# Reading a minibinder's interface with a YcgL domain

The starting design is a 70-residue minibinder with two helices joined by a loop. It has no clearly defined way of sitting on its target, the YcgL domain-containing protein HDN1F_33620 from Pseudomonadota. All structures and binding changes described here are computational predictions, not experimental observations.

The target sequence, which may be one domain of the protein: MLLCSIYKSPKKEGMYLYVPRKELFAKVPEALMDAFGRPAHVMDMLLQPGKKLANADIDKVMAEVREKGFYLQMPPVSDENLLDRHRRS

The starting binder: STPEEDFIALLKEILASNGAHAEIIIGLLADMYKEQSPGMSAKEARKEAKSLFEDIMRELRELLAEVLAQ

Folding the sequences together gives this model.
Amino acid sequence: MLLCSIYKSPKKEGMYLYVPRKELFAKVPEALMDAFGRPAHVMDMLLQPGKKLANADIDKVMAEVREKGFYLQMPPVSDENLLDRHRRS
Amino acid sequence: STPEEDFIALLKEILASNGAHAEIIIGLLADMYKEQSPGMSAKEARKEAKSLFEDIMRELRELLAEVLAQ
């Protein structure tokens, strides 16, 4: 189990950033923060194995936050977007 | 304060903040559901978001109770 904070990107619709509550953005690369924009806090939550969060793979999220200090959730990709690669504004 | 006392205070603060912002949080979670499932109605997305929010709050309360029982 892992206590995390979730932030929404103002620049990239559907993009969310998970960080450990203890460290927040300390391990997030500066270039990622620049692309992400000013984080808008969504909530704090406890991550546990097998939990679902809006189609997010919580086991993957926990592993990456433990290993890298963050997890970046990209917006979902439609069949059309898969053919044209992921679109961003 | 001790590290255990600090952790208890943190859990209480998170529960209070999430509770105070419940409607805003549920709205944001519903947006996440709609982004994942474009065919999902706003009503269904909000229903899923509310259920998820309640689960999140329950798990936080259970952790707090576990820590307090130590």
């Amino acid at each position: 189990m892992l206590l995390c904070s979730i932030y929404k990107s103002p620049k990239k619709e559907g993009m969310y950033l998970y960080v450990p509550r203890k460290e927040l953005f300390a391990k997030v690369p500066e270039a990622l923060m620049d692309a992400f924009g000013r984080p808008a806090h969504v909530m704090d939550m406890l991550l546990q194995p097998g939990k679902k969060l809006a189609n997010a793979d919580i086991d993957k999220v926990m592993a990456e936050v433990r290993e890298k200090g963050f997890y970046l959730q990209m917006p979902p990709v439609s069949d059309e977007n898969l053919l044209d690669r992921h679109r961003r504004s | 304060s001790t590290p255990e006392e600090d952790f208890i205070a943190l859990l209480k603060e998170i529960l209070a903040s999430n509770g105070a912002h419940a409607e805003i949080i549920i709205g944001l979670l519903a947006d996440m559901y709609k982004e994942q499932s474009p065919g999902m109605s706003a009503k269904e997305a909000r229903k899923e978001a509310k259920s998820l929010f309640e689960d999140i709050m329950r798990e936080l309360r259970e952790l707090l109770a576990e820590v307090l029982a130590q």

Each candidate is made from the current lead, the best design so far, and compared with it.

## Along the first helix

What happens when the binder's Phe7 goes to Leu and Leu10 to Glu? The candidate outperforms the start in silico by a wide margin and becomes the current lead. The binder now takes a defined position, in which Glu10, early in helix 1, rests against the target's Leu3 and forms salt bridges with its Arg21 and Lys22. Leu7 only grazes target Leu3. An acid facing two basic residues is a plausible anchor, though this comparison cannot divide the credit between the mutations.

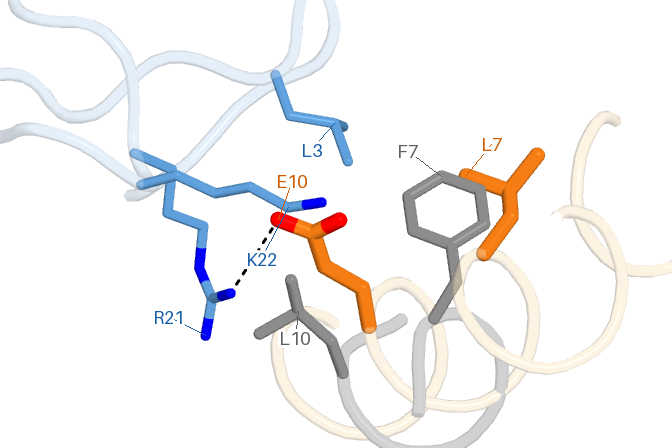
Leu10 to Glu and Phe7 to Leu, with old side chains in gray, new ones in orange, and the target's Leu3, Arg21 and Lys22 in blue. Here and below, any dashes link polar atoms that lie close in one sampled model; some don't hold up in repeat predictions, and the text doesn't count them.

How does Glu35 to Ile fare at the other end of that helix? It outperforms the current lead in silico and is carried forward. The glutamate had a salt bridge to target Lys8 and hydrogen bonds to the target's Tyr16 and Gly14 backbone, but it also sat near the negative charge of target Glu13. Isoleucine simply nestles against the target's Gly14 and Pro75. Relief from that repulsion, and from the cost of shielding a charge from water, may outweigh the lost bonds.

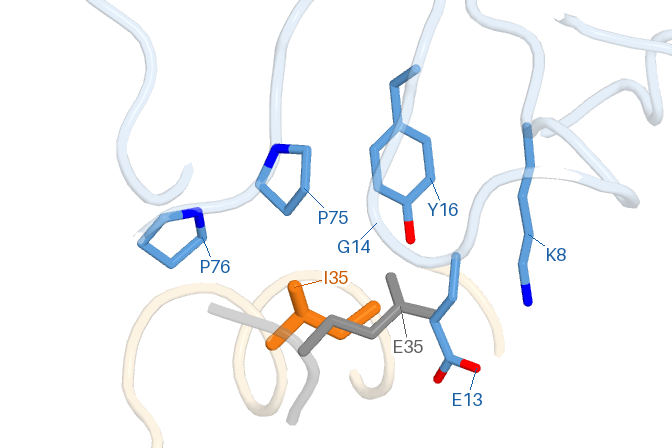
Glu35 to Ile among the target's Lys8, Glu13, Gly14, Tyr16 and Pro75.

What about Ile25 to Val with Leu28 to Met, partway along helix 1? In silico, the pair underperforms the current lead. Both positions keep their partners on a target strand, Met43 and Val42 respectively, and the methionine also reaches target Lys8. Valine is smaller and methionine more flexible than what they replace, but the contacts offer no clear explanation.

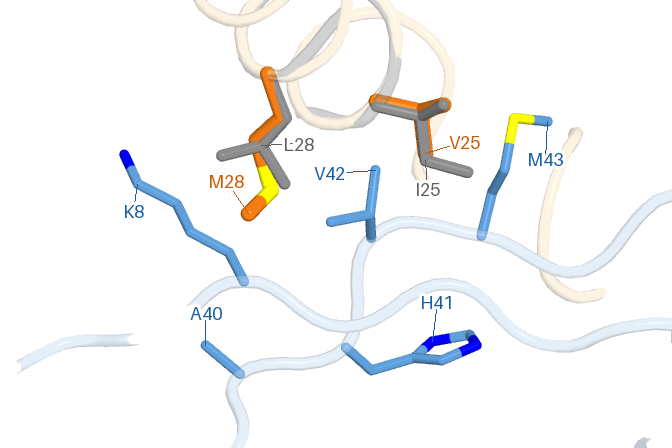
Leu28 to Met and Ile25 to Val beside the target's Lys8, Val42 and Met43.

Does Ile35 to Arg suit the end of the helix? This candidate underperforms heavily in silico. Arginine gains a salt bridge with target Glu13, but gives up isoleucine's contact with target Pro75 and brings a positive charge close to target Lys8. With both signs of charge on this patch, either an acid or a base meets a repelling neighbour, which a neutral side chain avoids.

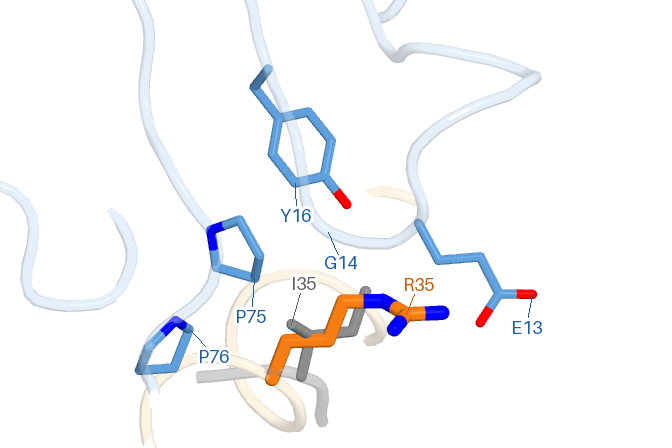
Ile35 to Arg with the target's Glu13, Gly14, Tyr16 and Pro75.

Can the binder take Glu10 to Tyr? The mutant underperforms the current lead by a long way in silico. Glutamate lay against the target's Leu3 and Arg21 and paired with its Arg21 and Lys22. With tyrosine, the binder has no reliable placement, probably because a bulky neutral ring cannot replace those salt bridges.

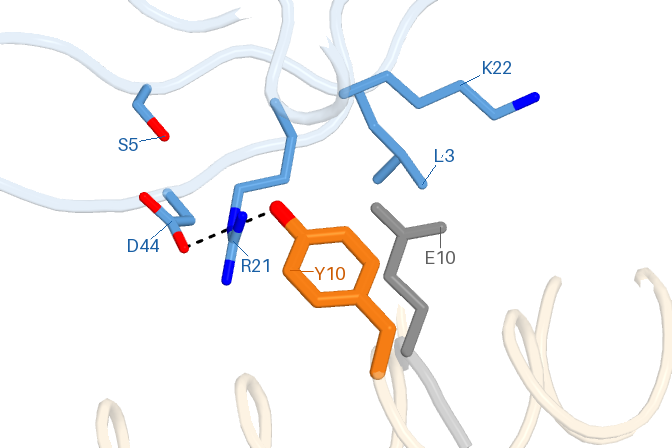
Glu10 to Tyr near the target's Leu3, Arg21, Lys22 and Asp44.

What does Tyr33 to Lys do, late in helix 1? It sharply underperforms in silico. The tyrosine leaned on target Ala54, whereas lysine finds no lasting partner. The binder also shifts, and its Asn18 and Phe53 both lose touch with target Met43. The ring seems to help set how the whole binder sits.

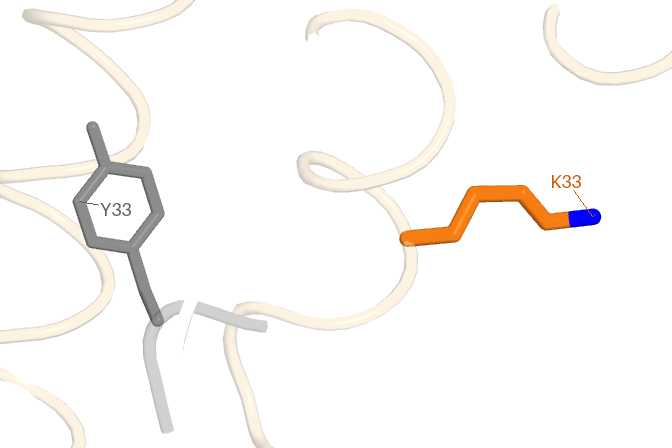
Tyr33 to Lys, with the old binder overlaid on the new pose and no target residue near enough to draw.

How does the design respond to Ile14 to Tyr? The result underperforms by a large margin in silico. One turn from Glu10, the isoleucine fits among the target's Leu3, Arg21 and Asp44. Tyrosine leaves the binder without a dependable pose, suggesting that either its ring or its hydroxyl is hard to accommodate.

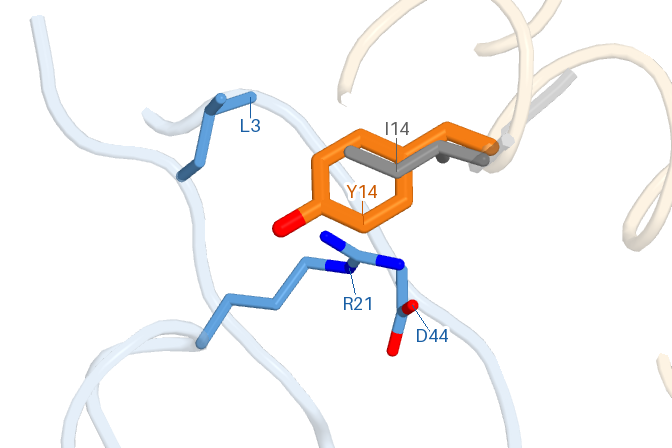
Ile14 to Tyr, overlaid on the earlier design's pose, with the target's Leu3, Arg21 and Asp44.

And Ile14 to Phe, the same ring without the hydroxyl? In silico it too falls far short, underperforming the current lead. Isoleucine's snug contacts again give way to an uncertain placement. The hydroxyl alone therefore cannot be the trouble, and the site more likely needs a compact side chain.

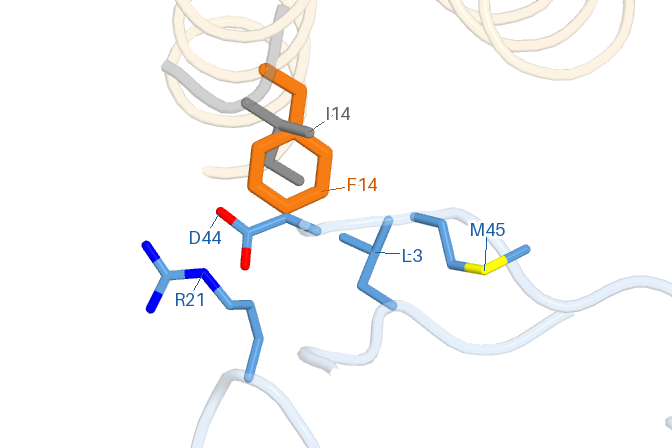
Ile14 to Phe beside the target's Leu3, Arg21, Asp44 and Met45.

What comes of reversing a charge with Glu10 to Arg? This candidate greatly underperforms in silico. Arginine would put a positive charge where glutamate paired with the target's Arg21 and Lys22, and no convincing pose emerges. Taken with the tyrosine result, this points to negative charge as the useful feature at position 10.

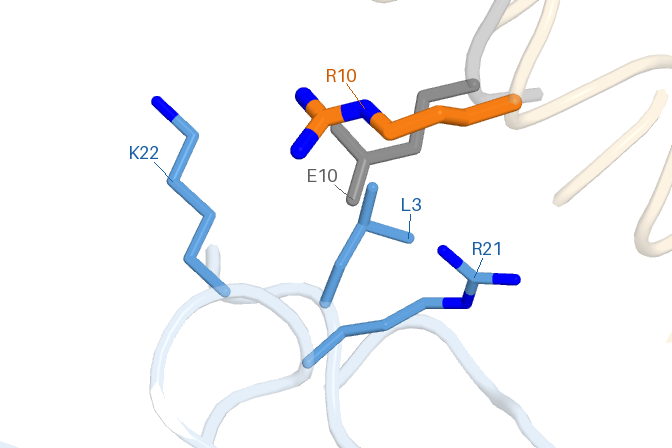
Glu10 to Arg with the target's Leu3, Arg21 and Lys22.

## The second helix and the target's strand

How do Leu52 to Glu and Glu59 to Gly play out on helix 2? Together they underperform the current lead in silico. Leu52 pressed against target Leu53, while the new glutamate only brushes that residue and its neighbour Ala54. Glycine gives up Glu59's salt bridge with target Lys51 and scarcely reaches target Leu46. Elsewhere, binder Met32 gains target Asn55 and binder Asn18 loses target Met43. Poorer packing, the missing charge pair and glycine's tendency to loosen helices could all contribute.

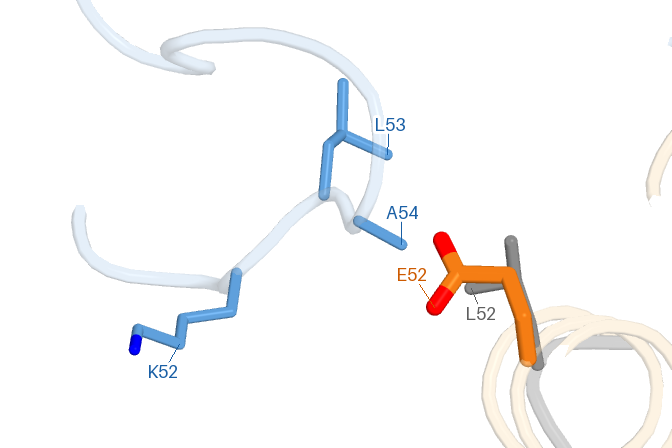
Leu52 to Glu next to the target's Lys52, Leu53 and Ala54.

What follows from Ile56 to Asn, between those two positions? The candidate strongly outperforms in silico and takes over as the current lead. Asparagine keeps isoleucine's contacts with the target's Met43 and Met45, and adds hydrogen bonds to its Lys51 and to the backbone of its Asp44 and Leu46. An amide can both donate and accept hydrogen bonds, which suits exposed strand backbone and probably explains the gain.

Other contacts adjust too. Binder Met32 picks up the target's Tyr18 and Ala54, and binder Ile35 reaches target Glu13, while binder Asn18 and Phe53 ease away from target Met43.

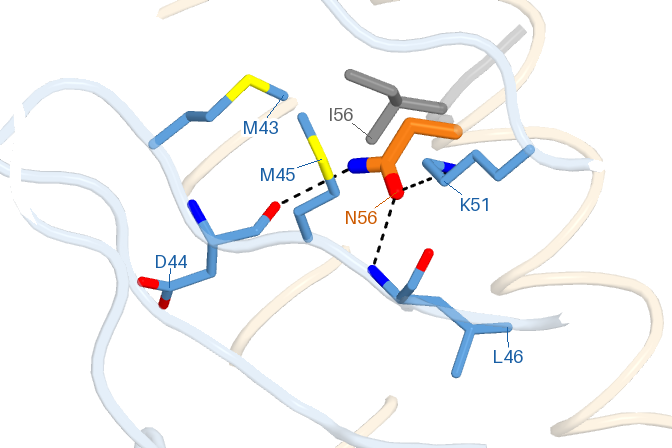
Ile56 to Asn alongside the target's Met43, Asp44, Met45, Leu46 and Lys51.

What if the binder's Glu13 and Glu59, one on each helix, both go to Trp? In silico, the double mutant underperforms severely. Each glutamate had a salt bridge, to target Arg21 and Lys51 respectively. Trp13 hardly meets that arginine, while Trp59 lies against the target's Gln48 and Lys51. Contacts reshuffle elsewhere, with losses that include binder Gln36's hydrogen bond to target Asn55. Aromatic bulk appears to be a poor exchange for these charge pairs.

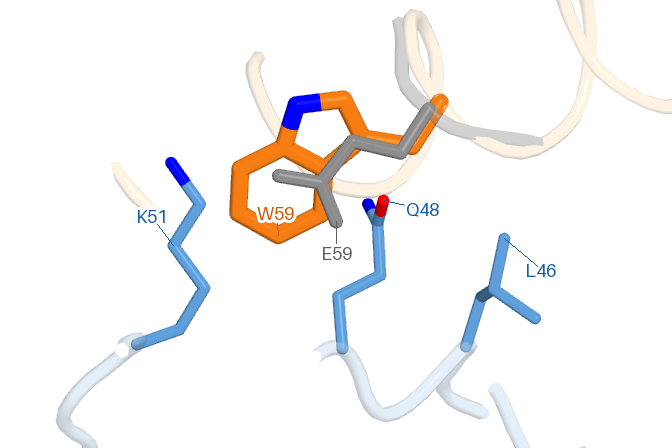
Glu59 to Trp with the target's Leu46, Gln48 and Lys51.

How does Glu59 to Trp do alone? It underperforms the current lead in silico, though less than the double mutant. The ring touches the target's Gln48, Gly50 and Lys51, but apparently does not repay the lost salt bridge. The steeper drop with both mutations suggests that replacing binder Glu13 carries its own cost.

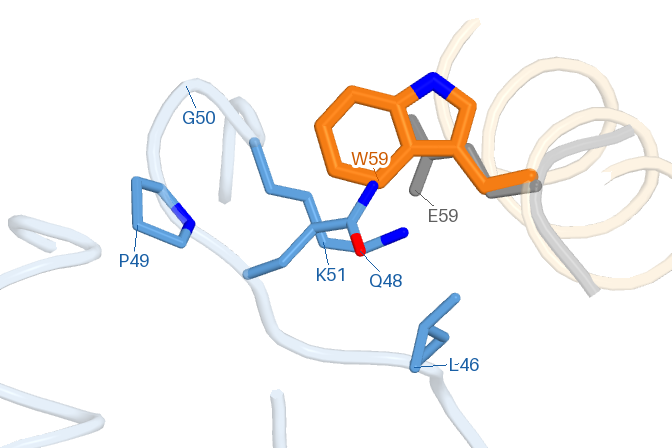
Glu59 to Trp beside the target's Gln48, Pro49, Gly50 and Lys51.

## Around the loop and the flanks of the interface

Where do Ile35 to Glu and Gln36 to Asn leave the design? It runs about level with the current lead in silico, so neither mutation is kept. Glu35 recovers its bonds to the target's Lys8, Gly14 and Tyr16, along with its unfavorable closeness to target Glu13. The shorter Asn36 retains hydrogen bonds to the target's Gly14 and Gln73 and, through its own backbone, to target Asn55. It loses the side-chain bonds to the target's Asn55 and Met74 and meets target Pro76.

Isoleucine beat glutamate at position 35 earlier, so that preference may depend on its surroundings, which now include Asn36 and Asn56.

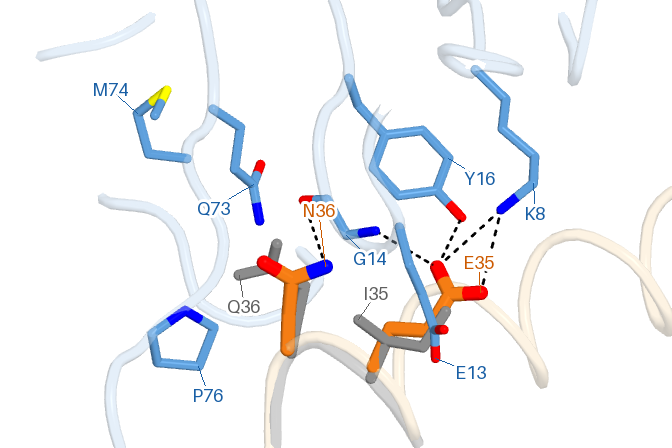
Gln36 to Asn and Ile35 to Glu among the target's Lys8, Glu13, Gly14, Tyr16, Gln73 and Pro76.

What is the effect of Leu28 to Gln on helix 1? The candidate roughly matches the current lead in silico, and leucine stays. Glutamine rests on target Val42 as leucine did. Farther off, binder Glu10 gains contact with target Lys22 and binder Glu48 loses its salt bridge to target Lys52. Position 28 seems not to need a fully hydrophobic side chain.

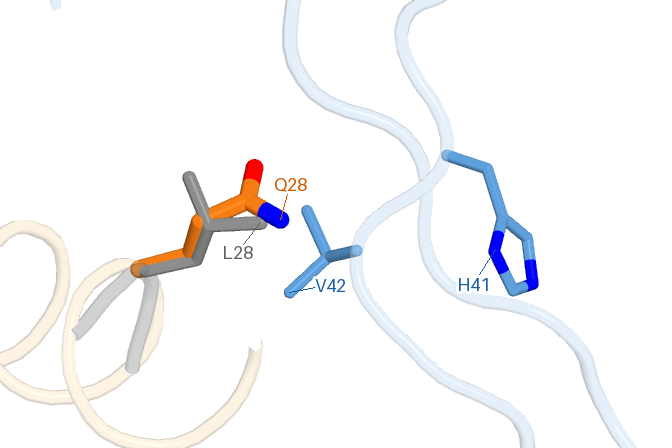
Leu28 to Gln beside the target's His41 and Val42.

How about Leu52 to Phe with Phe53 to Arg on helix 2? In silico this is essentially a tie, and the current lead stands. Phe52 keeps leucine's contacts with the target's Met45 and Leu53 and extends to its Met43 and Lys51. Phe53 only skimmed target Met43, and arginine has no consistent partner. Meanwhile binder Met32 trades target Tyr18 for Ile6, and binder Glu48 loses its salt bridge. The mutations may each be neutral, or may offset one another.

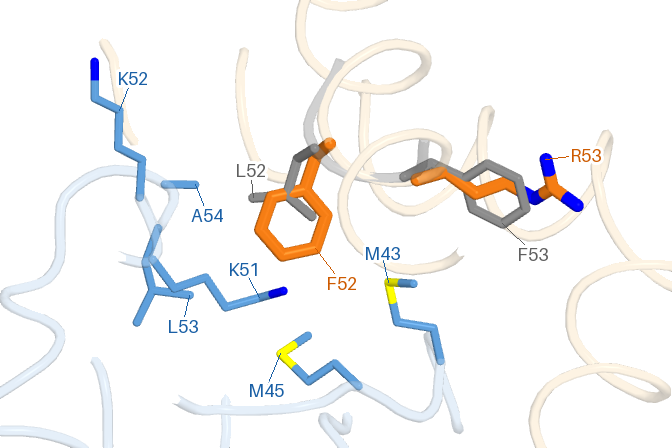
Leu52 to Phe and Phe53 to Arg with the target's Met43, Met45, Lys51 and Leu53.

What do Ser37 to Tyr, in the loop, and Glu59 to Asp bring? The pair performs on a par with the current lead in silico and is not carried forward. Serine was just within reach of target Asn55, whereas tyrosine lies against it and bonds to its backbone. Neighbouring Gln36, however, loses backbone-mediated hydrogen bonds with the target's Gly14 and Asn55, perhaps cancelling that gain. Asp59 preserves the salt bridge to target Lys51, suggesting that charge matters more there than length.

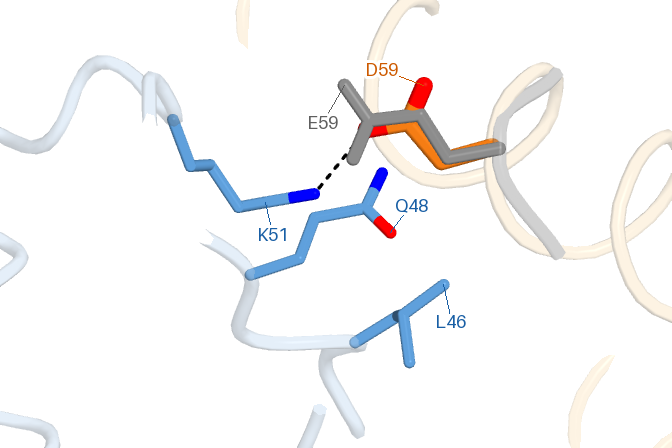
Glu59 to Asp near the target's Leu46, Gln48 and Lys51.

How does Leu63 to Phe fare, toward the end of helix 2? It neither outperforms nor underperforms appreciably in silico, so the current lead is unchanged. Both side chains cover the target's Met1 and Leu46, and binder Leu52 gains a contact with target Met43. There seems to be room for a ring here, but no reward for it.

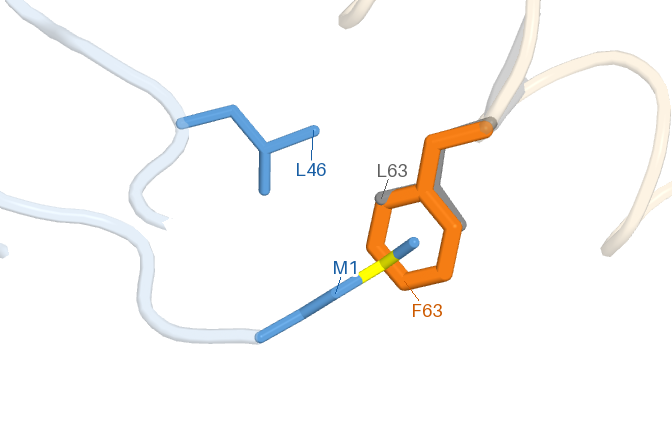
Leu63 to Phe against the target's Met1 and Leu46.

## The interface as a whole

The best design overall carries Phe7 to Leu, Leu10 to Glu, Glu35 to Ile and Ile56 to Asn. It far outperforms the start in silico and has a confidently predicted interface.

Its sequence: STPEEDLIAELKEILASNGAHAEIIIGLLADMYKIQSPGMSAKEARKEAKSLFEDNMRELRELLAEVLAQ

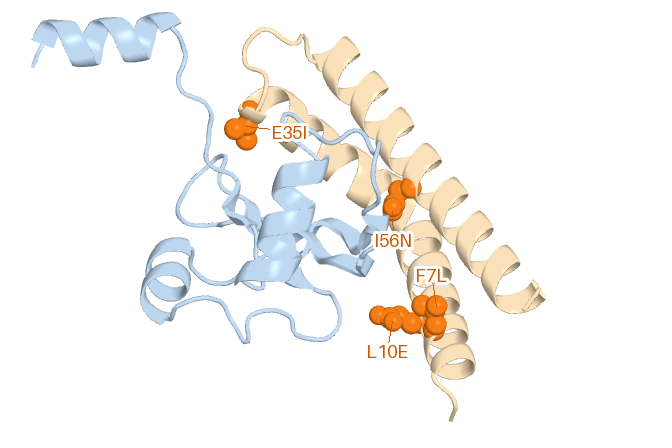
The whole final complex, with the target in pale blue, the binder in pale orange and side chains that differ from the start as orange spheres.

For this target, the predictions favor acids facing its basic loop residues: binder Glu10 and Glu13 at target Arg21, and an acid at binder position 59 for target Lys51. They also favor amides that reach its backbone. The clearest case is binder Asn56 beside the target's Asp44 and Leu46, while binder Gln36 ties into the loops at target Gly14 and Met74.

Around those polar anchors, the predictions favor a compact hydrophobic residue at binder position 14, tyrosine over lysine at 33 and, less firmly, isoleucine at 35. The binder's Ile25, Leu29, Leu52, Leu60 and Leu63 cover the target's Met43, Met45 and Leu46. There is some freedom at binder positions 28 and 63, which accept glutamine and phenylalanine respectively.

The predictions argue against arginine at binder positions 10 and 35, aromatic rings at 14, and trading the acids at 10, 13 or 59 for bulky aromatics. On this surface, extra contact alone appears to do less for predicted binding than a matched charge or a well-placed hydrogen bond.